What an EF Hand Protein Asks of a Nanobody

The target is an EF hand domain-containing protein from Nocardia, and the binder is a nanobody. Every structure and every effect on binding described here comes from computation, not from an experiment. Residues are numbered sequentially along each chain.

Target sequence: MATGHNYEAIFRVYDTDDSGYLDRDELAAMLREFGATTGTDQFMTDLDLDRNGKLTYSEFAKLCDHLFTSEK
Starting binder sequence, the first incumbent: EVKLVESGGGLVQPGGSLRLSCAASGSGYLPVLMGWYRQTPGKQRDLVADILFGVLTNYGDSVKGRFTISRDNTKNTVYLQMNSLKPEDTAVYYCYGKDILLRDYWGQGTQVTVSS

Modelled complex:
């Protein structure tokens, strides 16, 4: 069962400058950590993120909820 | 294409331990949610444990305190350390993954049998 209300622990791992957002560099670090072969530009496009490339906690939490609740 | 490959299953005595491994490989987005489900004949697959971004863990009630999930993000490999095994843990264990675009991936399954 997903614990979708406590994604702050994950978010804090990647929000290394403590800005309250995951910026392009932090997202790139996340992608590299998971061995992704898709670059940050393609990732931003695929997730329909805005042009400044920032992901708020609210947006991140919504994504994590979908990861746990979407049908397999 | 992403591929999940399990290893580590087998036959073990009650009270024993096993460590399962599941390596994710391929091109594109690798899973950010990985874990293990198990299935006995005639029943649905039940969540054993999963781990999100290598950080947030979740366990089925029947395995809490006995099983530990972890992930080595540099190897894209998830591990399930199974201790204090009981006959009721006998099942086919399937590696499971979900990527950031919500696509599901399943391994082929590995048999774990706990029997005296």
């Amino acid at each position: 069962m997903a614990t979708g209300h406590n994604y702050e622990a994950i978010f804090r791992v990647y929000d290394t400058d403590d800005s309250g957002y995951l910026d392009r560099d932090e997202l790139a670090a996340m992608l590299r950590e998971f061995g992704a072969t898709t670059g940050t530009d393609q990732f931003m496009t695929d997730l329909d993120l805005d042009r400044n490339g920032k992901l708020t906690y609210s947006e991140f939490a919504k994504l994590c909820d979908h990861l746990f609740t979407s049908e397999k | 294409e992403v591929k999940l490959v399990e290893s580590g299953g087998g036959l073990v005595q009650p009270g024993g331990s096993l460590r399962l491994s599941c390596a994710a490989s391929g091109s594109g987005y690798l899973p950010v949610l990985m874990g293990w489900y198990r299935q006995t004949p005639g029943k649905q697959r039940d969540l054993v444990a999963d781990i999100l971004f290598g950080v947030l863990t979740n366990y089925g009630d029947s395995v809490k305190g006995r099983f530990t999930i972890s992930r080595d993000n540099t190897k894209n490999t998830v591990y399930l350390q199974m201790n204090s095994l009981k006959p009721e843990d006998t099942a086919v264990y399937y590696c499971y993954g979900k990527d950031i675009l919500l696509r599901d991936y399943w391994g082929q399954g590995t048999q774990v049998t706990v029997s005296s």

1. Q: Does combining p.Gly28Phe and p.Leu30Ile, both in CDR1, with p.Phe53Thr in CDR2 strengthen the predicted binding of the binder to the target?
A: No, predicted binding gets much weaker, and the incumbent stays. Before the change, the binder's Phe53 sits among the target's Ile10, Tyr14, Met30, Phe34 and Phe60, while its Leu30 rests on Phe34 and Gly35. The variant has no reliable modelled placement, so its new contacts can't be read. Threonine is smaller and more polar than phenylalanine, which may leave that greasy pocket poorly filled, but three mutations arrive together and the blame can't be divided.

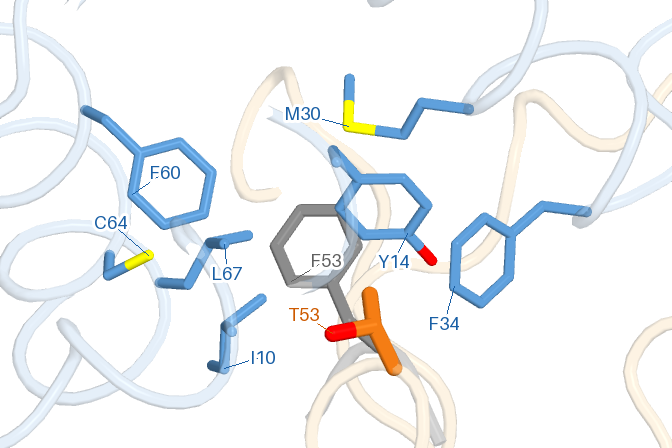
Close-up of p.Phe53Thr laid onto the earlier design's pose, old side chain gray, new one orange, and target residues Ile10, Tyr14, Met30, Phe34, Phe60, Cys64 and Leu67 blue. The close-ups each come from a single predicted structure, whose polar contacts are dashed; the text goes by what most predictions agree on, which may be fewer bonds.

2. Q: True or false: p.Leu30Glu, a single mutation in CDR1, strengthens predicted binding to the target.
A: False; predicted binding gets much weaker, and the incumbent is kept. Leu30 of the binder lies against the target's Phe34 and Gly35. With glutamate there, the model finds no dependable pose. A likely reason is that a negative charge is poorly suited to an apolar neighbor such as Phe34.

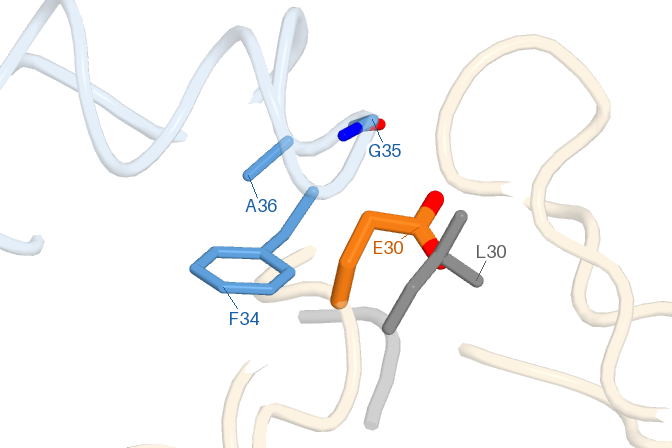
Close-up of p.Leu30Glu with the target's Phe34, Gly35 and Ala36.

3. Q: Is the predicted binding of the binder to the target lower or higher after p.Ser27Ile in CDR1, p.Leu56Ser in CDR2 and p.Asp104Trp in CDR3?
A: Neither; it is essentially the same, so the incumbent is not replaced. The binder's Leu56 gives up packing on the target's Tyr7 and Phe68, and Ser56 instead hydrogen-bonds with His5 and the backbone of Asn6. Trp104 reaches Glu71 as well as Lys72, and Ile27 only grazes Thr37. New polar contacts may offset the lost greasy ones, though a combined result can't show what each mutation does alone.

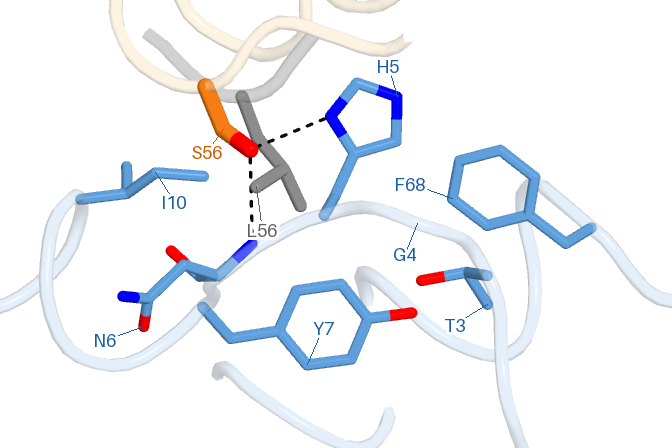
Close-up of p.Leu56Ser with the target's Thr3, Gly4, His5, Asn6, Tyr7, Ile10 and Phe68.

4. Q: Sort p.Phe53Tyr, in CDR2, into one of three bins: predicted stronger binder, weaker binder, or no change.
A: Weaker binder, by a large predicted margin; the incumbent stays. The binder's Phe53 packs against Ile10, Tyr14, Met30, Phe34 and Phe60 of the target. Tyrosine keeps the aromatic ring but adds a hydroxyl, and the model loses its confident pose. Probably the polar group is unwelcome among these mostly apolar side chains.

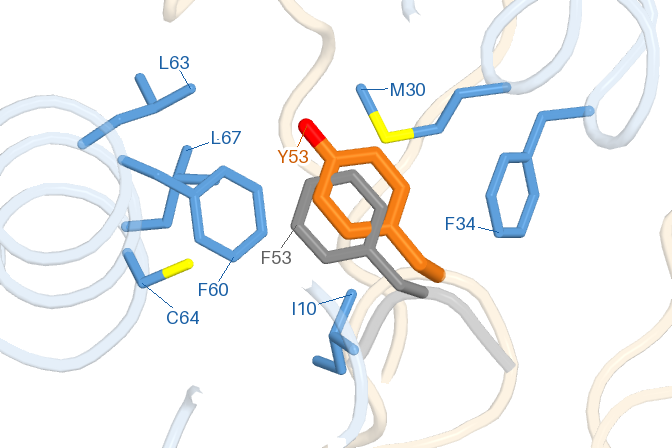
Close-up of p.Phe53Tyr with the target's Ile10, Met30, Phe34, Phe60, Leu63, Cys64 and Leu67.

5. Q: Do p.Tyr29Met and p.Leu30Gly in CDR1, together with p.Ile100Phe in CDR3, strengthen the predicted binding of the binder to the target?
A: Yes, predicted binding improves, and this variant becomes the incumbent. Tyr29 of the binder loses its hydrogen bond to the target's Asp46, while Met29 packs on Leu31, Gly39, Thr40 and Phe43. Gly30 touches its neighbors only lightly. Phe100 covers Leu31, Phe43, Leu63, Cys64 and Leu67, more than Ile100 did, and the backbone of Gly28 now hydrogen-bonds with Thr38. The larger aromatic ring may help cover this apolar patch, but the gain belongs to the trio.

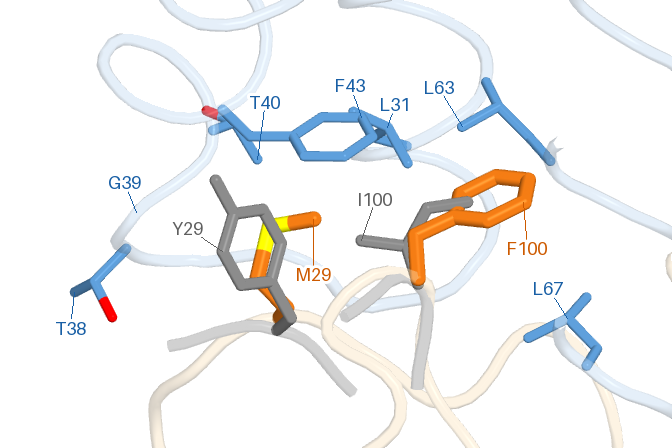
Close-up of p.Tyr29Met and p.Ile100Phe with the target's Leu31, Thr38, Gly39, Thr40, Phe43, Leu63 and Leu67.

6. Q: True or false: p.Asp104Ser, in CDR3, strengthens predicted binding to the target.
A: True, predicted binding improves, and Ser104 is carried forward. Both the old aspartate and the new serine of the binder pack on the target's Lys72. On charge alone, aspartate might look like the better partner for a lysine, so the listed contacts don't explain this gain.

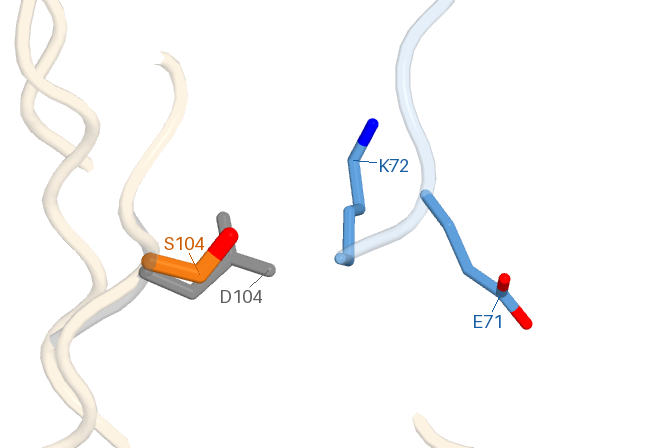
Close-up of p.Asp104Ser with the target's Glu71 and Lys72.

7. Q: Is the predicted binding of the binder to the target lower or higher after p.Met29Tyr, which puts the starting residue back into CDR1 of the incumbent?
A: Lower, and by a lot; Met29 stays. Tyr29 regains a hydrogen bond to the target's Asp46, adds one to the backbone of Phe43, and still packs on Leu31 and Phe43. Yet contacts with Gly39 and Thr40 go, as does one between the binder's Leu33 and the target's Leu67. Perhaps the bulkier tyrosine disturbs its surroundings. This isolates position 29: beside Gly30 and Phe100, methionine is favored despite making fewer polar contacts.

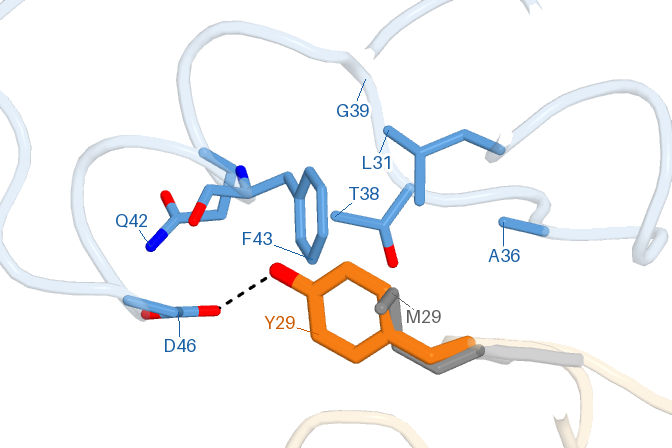
Close-up of p.Met29Tyr with the target's Leu31, Ala36, Thr38, Gly39, Gln42, Phe43 and Asp46.

8. Q: Sort the combination of p.Gly28Met in CDR1 with p.Lys98Phe and p.Ser104Gly in CDR3 into one of three bins: predicted stronger binder, weaker binder, or no change.
A: Weaker binder, so the incumbent stays. The binder's Gly28 loses its backbone hydrogen bonds to the target's Thr37 and Thr38. Lys98 gives up hydrogen bonds to Ser70 and the backbone of Glu71, while Phe98 packs on Leu67, Ser70 and Lys72. Gly104 has no steady contact. Phenylalanine's side chain can't replace lysine's hydrogen bonds, a plausible part of the loss, but the three effects remain tangled.

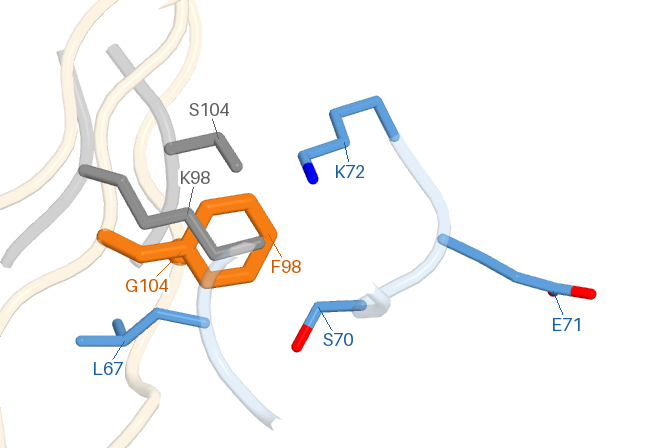
Close-up of p.Lys98Phe and p.Ser104Gly with the target's Leu67, Ser70, Glu71 and Lys72.

9. Q: Does p.Phe53Tyr, now tried in CDR2 of the newer incumbent, strengthen the predicted binding of the binder to the target?
A: No, predicted binding again gets much weaker, and Phe53 stays. In this incumbent, the binder's Phe53 packs on the target's Ile10, Met30, Phe34 and Phe60. Tyrosine once more leaves the model without a trustworthy pose. The repeat fits the earlier inference that an added hydroxyl suits this apolar pocket badly, even with different neighbors in CDR1 and CDR3.

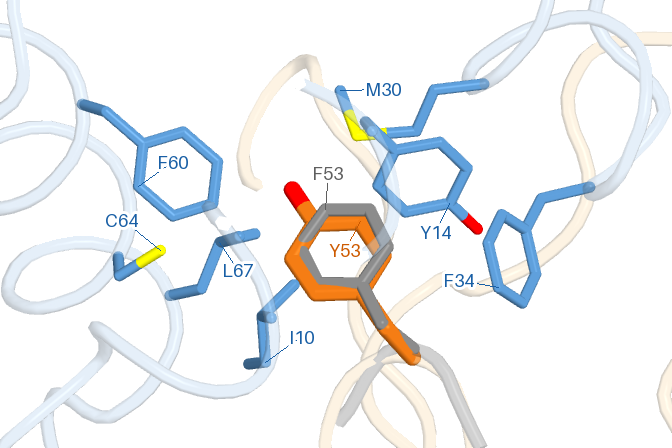
Close-up of p.Phe53Tyr in the newer incumbent, with the target's Ile10, Tyr14, Met30, Phe34, Phe60, Cys64 and Leu67.

10. Q: True or false: p.Pro31Tyr, in CDR1, strengthens predicted binding to the target.
A: False; predicted binding gets much weaker, and Pro31 is retained. The binder's Pro31 only brushes the target's Phe34, whereas Tyr31 gains a backbone-to-backbone hydrogen bond with it. Elsewhere, Met29 loses Thr40, Leu33 loses Leu67, and Asn73 loses its hydrogen bond to Glu33. The bulkier side chain may unsettle the loop, making the one new bond a poor trade.

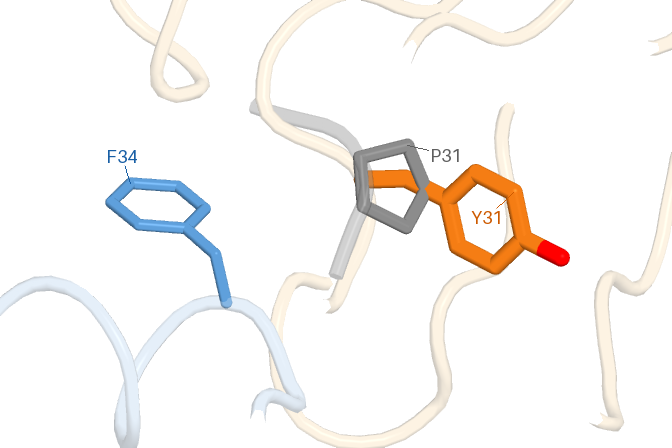
Close-up of p.Pro31Tyr with the target's Phe34.

11. Q: Is the predicted binding of the binder to the target lower or higher after p.Gly26Asn, p.Gly28Trp and p.Gly30Ile, all in CDR1?
A: Much lower, and the incumbent stays. The binder's Gly28 had backbone hydrogen bonds to the target's Thr37 and Thr38; Trp28 has none and only skims Thr38 and Gly39. Ile30 does pack on Phe34 and Ala36, but Met29 loses Leu31 and Thr40. Three larger side chains may crowd the loop, though their separate shares are unknown.

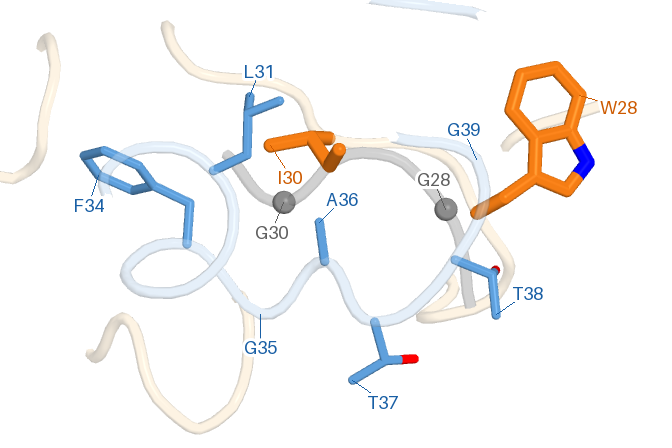
Close-up of p.Gly28Trp and p.Gly30Ile with the target's Leu31, Phe34, Gly35, Ala36, Thr37, Thr38 and Gly39.

12. Q: Sort p.Leu56Phe, in CDR2, into one of three bins: predicted stronger binder, weaker binder, or no change.
A: Weaker binder, so Leu56 stays. The binder's Leu56 packs on the target's His5 and Tyr7, and Phe56 adds Asn6, Ile10 and Phe68. Meanwhile Leu52 loses Tyr7 and Ile10, and Val55 loses Ile10. The larger ring probably takes space its neighbors were using, so more contact at one position need not mean a better interface.

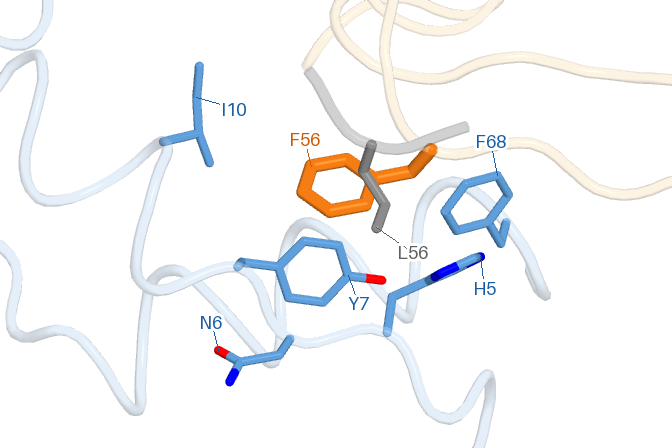
Close-up of p.Leu56Phe with the target's His5, Asn6, Tyr7, Ile10 and Phe68.

13. Q: Does p.Gly28Pro, in CDR1, strengthen the predicted binding of the binder to the target?
A: No, predicted binding gets much weaker, and Gly28 remains. The backbone hydrogen bonds from the binder's Gly28 to the target's Thr37 and Thr38 disappear, leaving Pro28 with only glancing contacts. Proline's ring restricts the backbone that glycine leaves flexible, which may be why the bonds are lost. Here position 28 is tested alone.

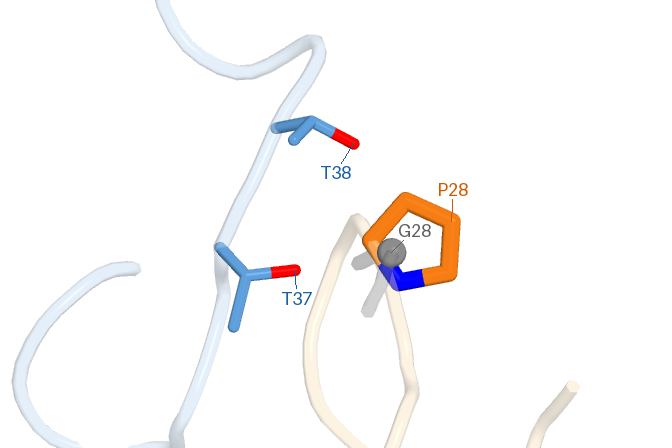
Close-up of p.Gly28Pro with the target's Thr37 and Thr38.

14. Q: True or false: p.Leu56Arg in CDR2, with p.Leu102Gly and p.Ser104Arg in CDR3, strengthens predicted binding to the target.
A: False; predicted binding gets much weaker, and the incumbent holds. The binder's Arg56 hydrogen-bonds to the target's Tyr7, but Gly102 barely meets Leu67 where Leu102 packed on both His66 and Leu67. Arg104 has no steady contact, whereas Ser104 packed on Lys72. Losing leucine's side chain and placing a positive charge near a lysine could both hurt, but the mutations aren't separated.

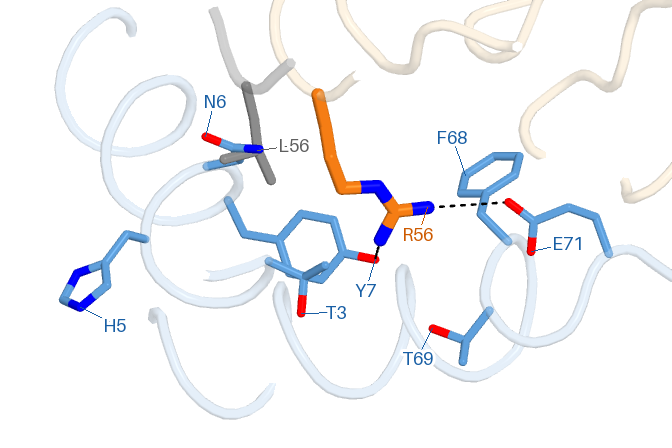
Close-up of p.Leu56Arg with the target's Thr3, His5, Asn6, Tyr7, Phe68, Thr69 and Glu71.

15. Q: Is the predicted binding of the binder to the target lower or higher after p.Gly54Leu, in CDR2?
A: Higher, and Leu54 joins the incumbent. The binder's Gly54 hardly meets the target's Phe34, while Leu54 packs on it. Leu56 also gains Phe68, Leu102 gains Ser70, and Asn73 now hydrogen-bonds to the backbone of Glu33 rather than its side chain. An apolar side chain beside an aromatic one is a likely source of the gain.

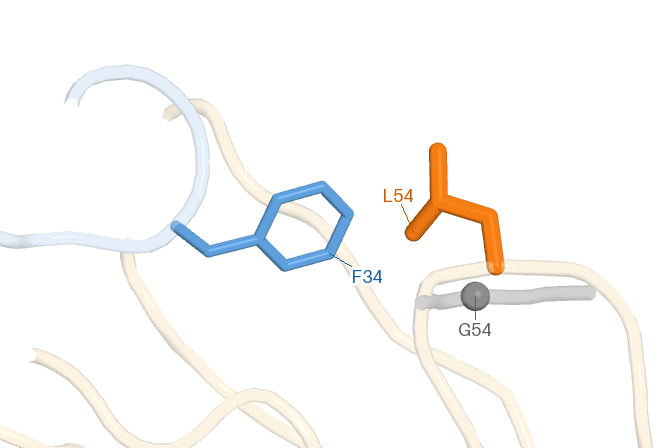
Close-up of p.Gly54Leu with the target's Phe34.

16. Q: Sort p.Leu52Ser, in CDR2, into one of three bins: predicted stronger binder, weaker binder, or no change.
A: Weaker binder, by a large predicted margin; Leu52 stays. In the incumbent, this leucine packs on the target's Tyr7, Ile10, Cys64 and Phe68. With serine, no pose is reliable enough to interpret. Serine is smaller and polar, so it probably can't fill the same greasy space.

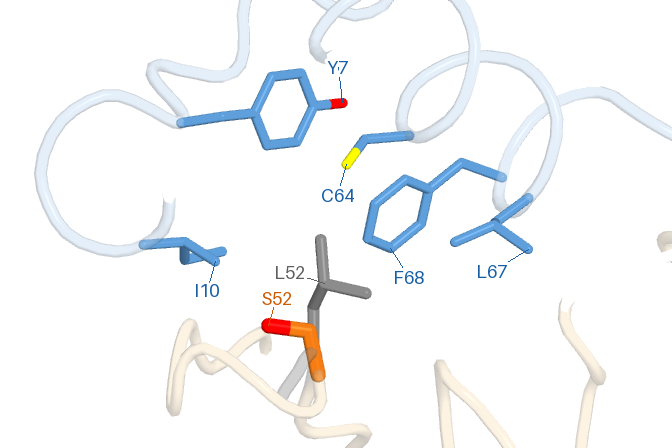
Close-up of p.Leu52Ser laid onto the earlier design's pose, with the target's Tyr7, Ile10, Cys64, Leu67 and Phe68.

17. Q: Does joining p.Leu52Tyr in CDR2 to p.Phe100Ser and p.Leu101Val in CDR3 strengthen the predicted binding of the binder to the target?
A: No, predicted binding gets much weaker, and the incumbent stays. The binder's Leu52 and Phe100 both pack on the target's Cys64, Phe100 also covers Leu31, Phe43, Leu63 and Leu67, and Leu101 rests on Phe43. The variant's pose can't be trusted. Replacing Phe100 with small, polar serine may uncover much apolar surface, but no single mutation can be held responsible.

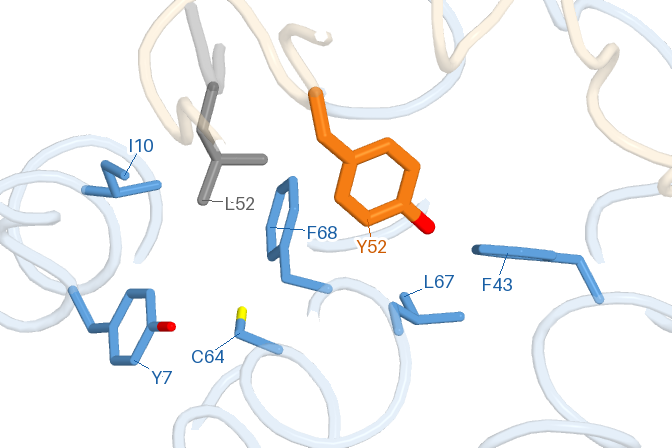
Close-up of p.Leu52Tyr with the target's Tyr7, Ile10, Phe43, Cys64, Leu67 and Phe68.

18. Q: True or false: p.Leu102Val, in CDR3, strengthens predicted binding to the target.
A: False; predicted binding gets much weaker, and Leu102 stays. The binder's Leu102 packs on the target's His66, Leu67 and Ser70, while Val102 only grazes His66. Tyr37 and Tyr96 also lose Lys72, and Lys98 loses its hydrogen bond to the backbone of Glu71. Valine is apolar too, but shorter, so it may simply fall short.

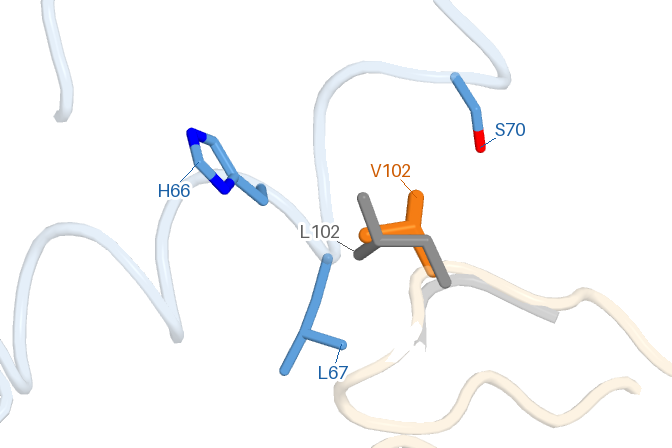
Close-up of p.Leu102Val with the target's His66, Leu67 and Ser70.

The last incumbent, with Leu54 in place, is the overall best. It differs from the start by p.Tyr29Met, p.Leu30Gly, p.Gly54Leu, p.Ile100Phe and p.Asp104Ser. Its predicted binding is far stronger than the starting design's, though its modelled interface earns only moderate confidence, and whether it really binds is unknown.

Final binder sequence: EVKLVESGGGLVQPGGSLRLSCAASGSGMGPVLMGWYRQTPGKQRDLVADILFLVLTNYGDSVKGRFTISRDNTKNTVYLQMNSLKPEDTAVYYCYGKDFLLRSYWGQGTQVTVSS

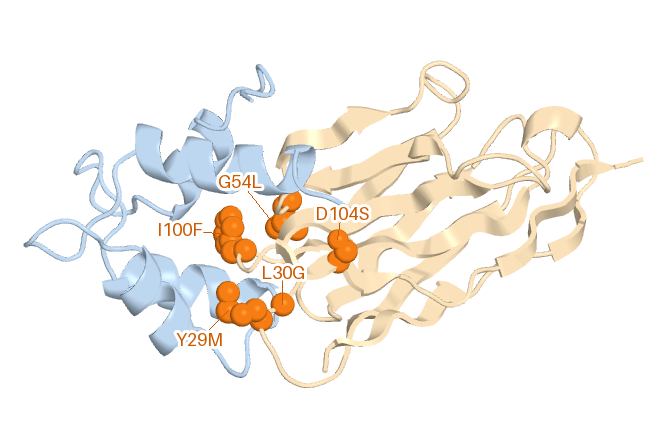
The whole final complex, target pale blue and binder pale orange, with the side chains that differ from the start shown as orange spheres.

What does this target want from a binder? The predictions favor apolar side chains of the right size against its greasy surface. Phe53 is the clearest case, since tyrosine fails there in two different incumbents. Leu52 and Leu102 also matter: serine alone at 52 and valine alone at 102 each cost a great deal. Leu54 helps by covering the target's Phe34. Phe100 has broad apolar contacts, but it arrived with other mutations, so its own share is unproven.

In CDR1, the predictions favor Gly28, whose backbone hydrogen-bonds with the target's Thr37 and Thr38, and Pro31. Met29 beats tyrosine in the improved design. Gly30 is accepted there, while glutamate at 30 fails in the starting design; isoleucine at 30 appears only in losing combinations.

At the edge, Ser104 is preferred to aspartate for reasons the contacts don't reveal. Lys98 makes useful-looking hydrogen bonds, though its replacement was never tested alone. At position 56, leucine is favored over phenylalanine, while serine appears only in a combination that changes little.

What the predictions advise against is putting polar or charged groups into the apolar pockets, trimming leucines that fill them, and crowding CDR1 with bulk. Nor should contacts simply be counted: Tyr29, Tyr31 and Phe56 each gain some, and each variant is still predicted to bind less well.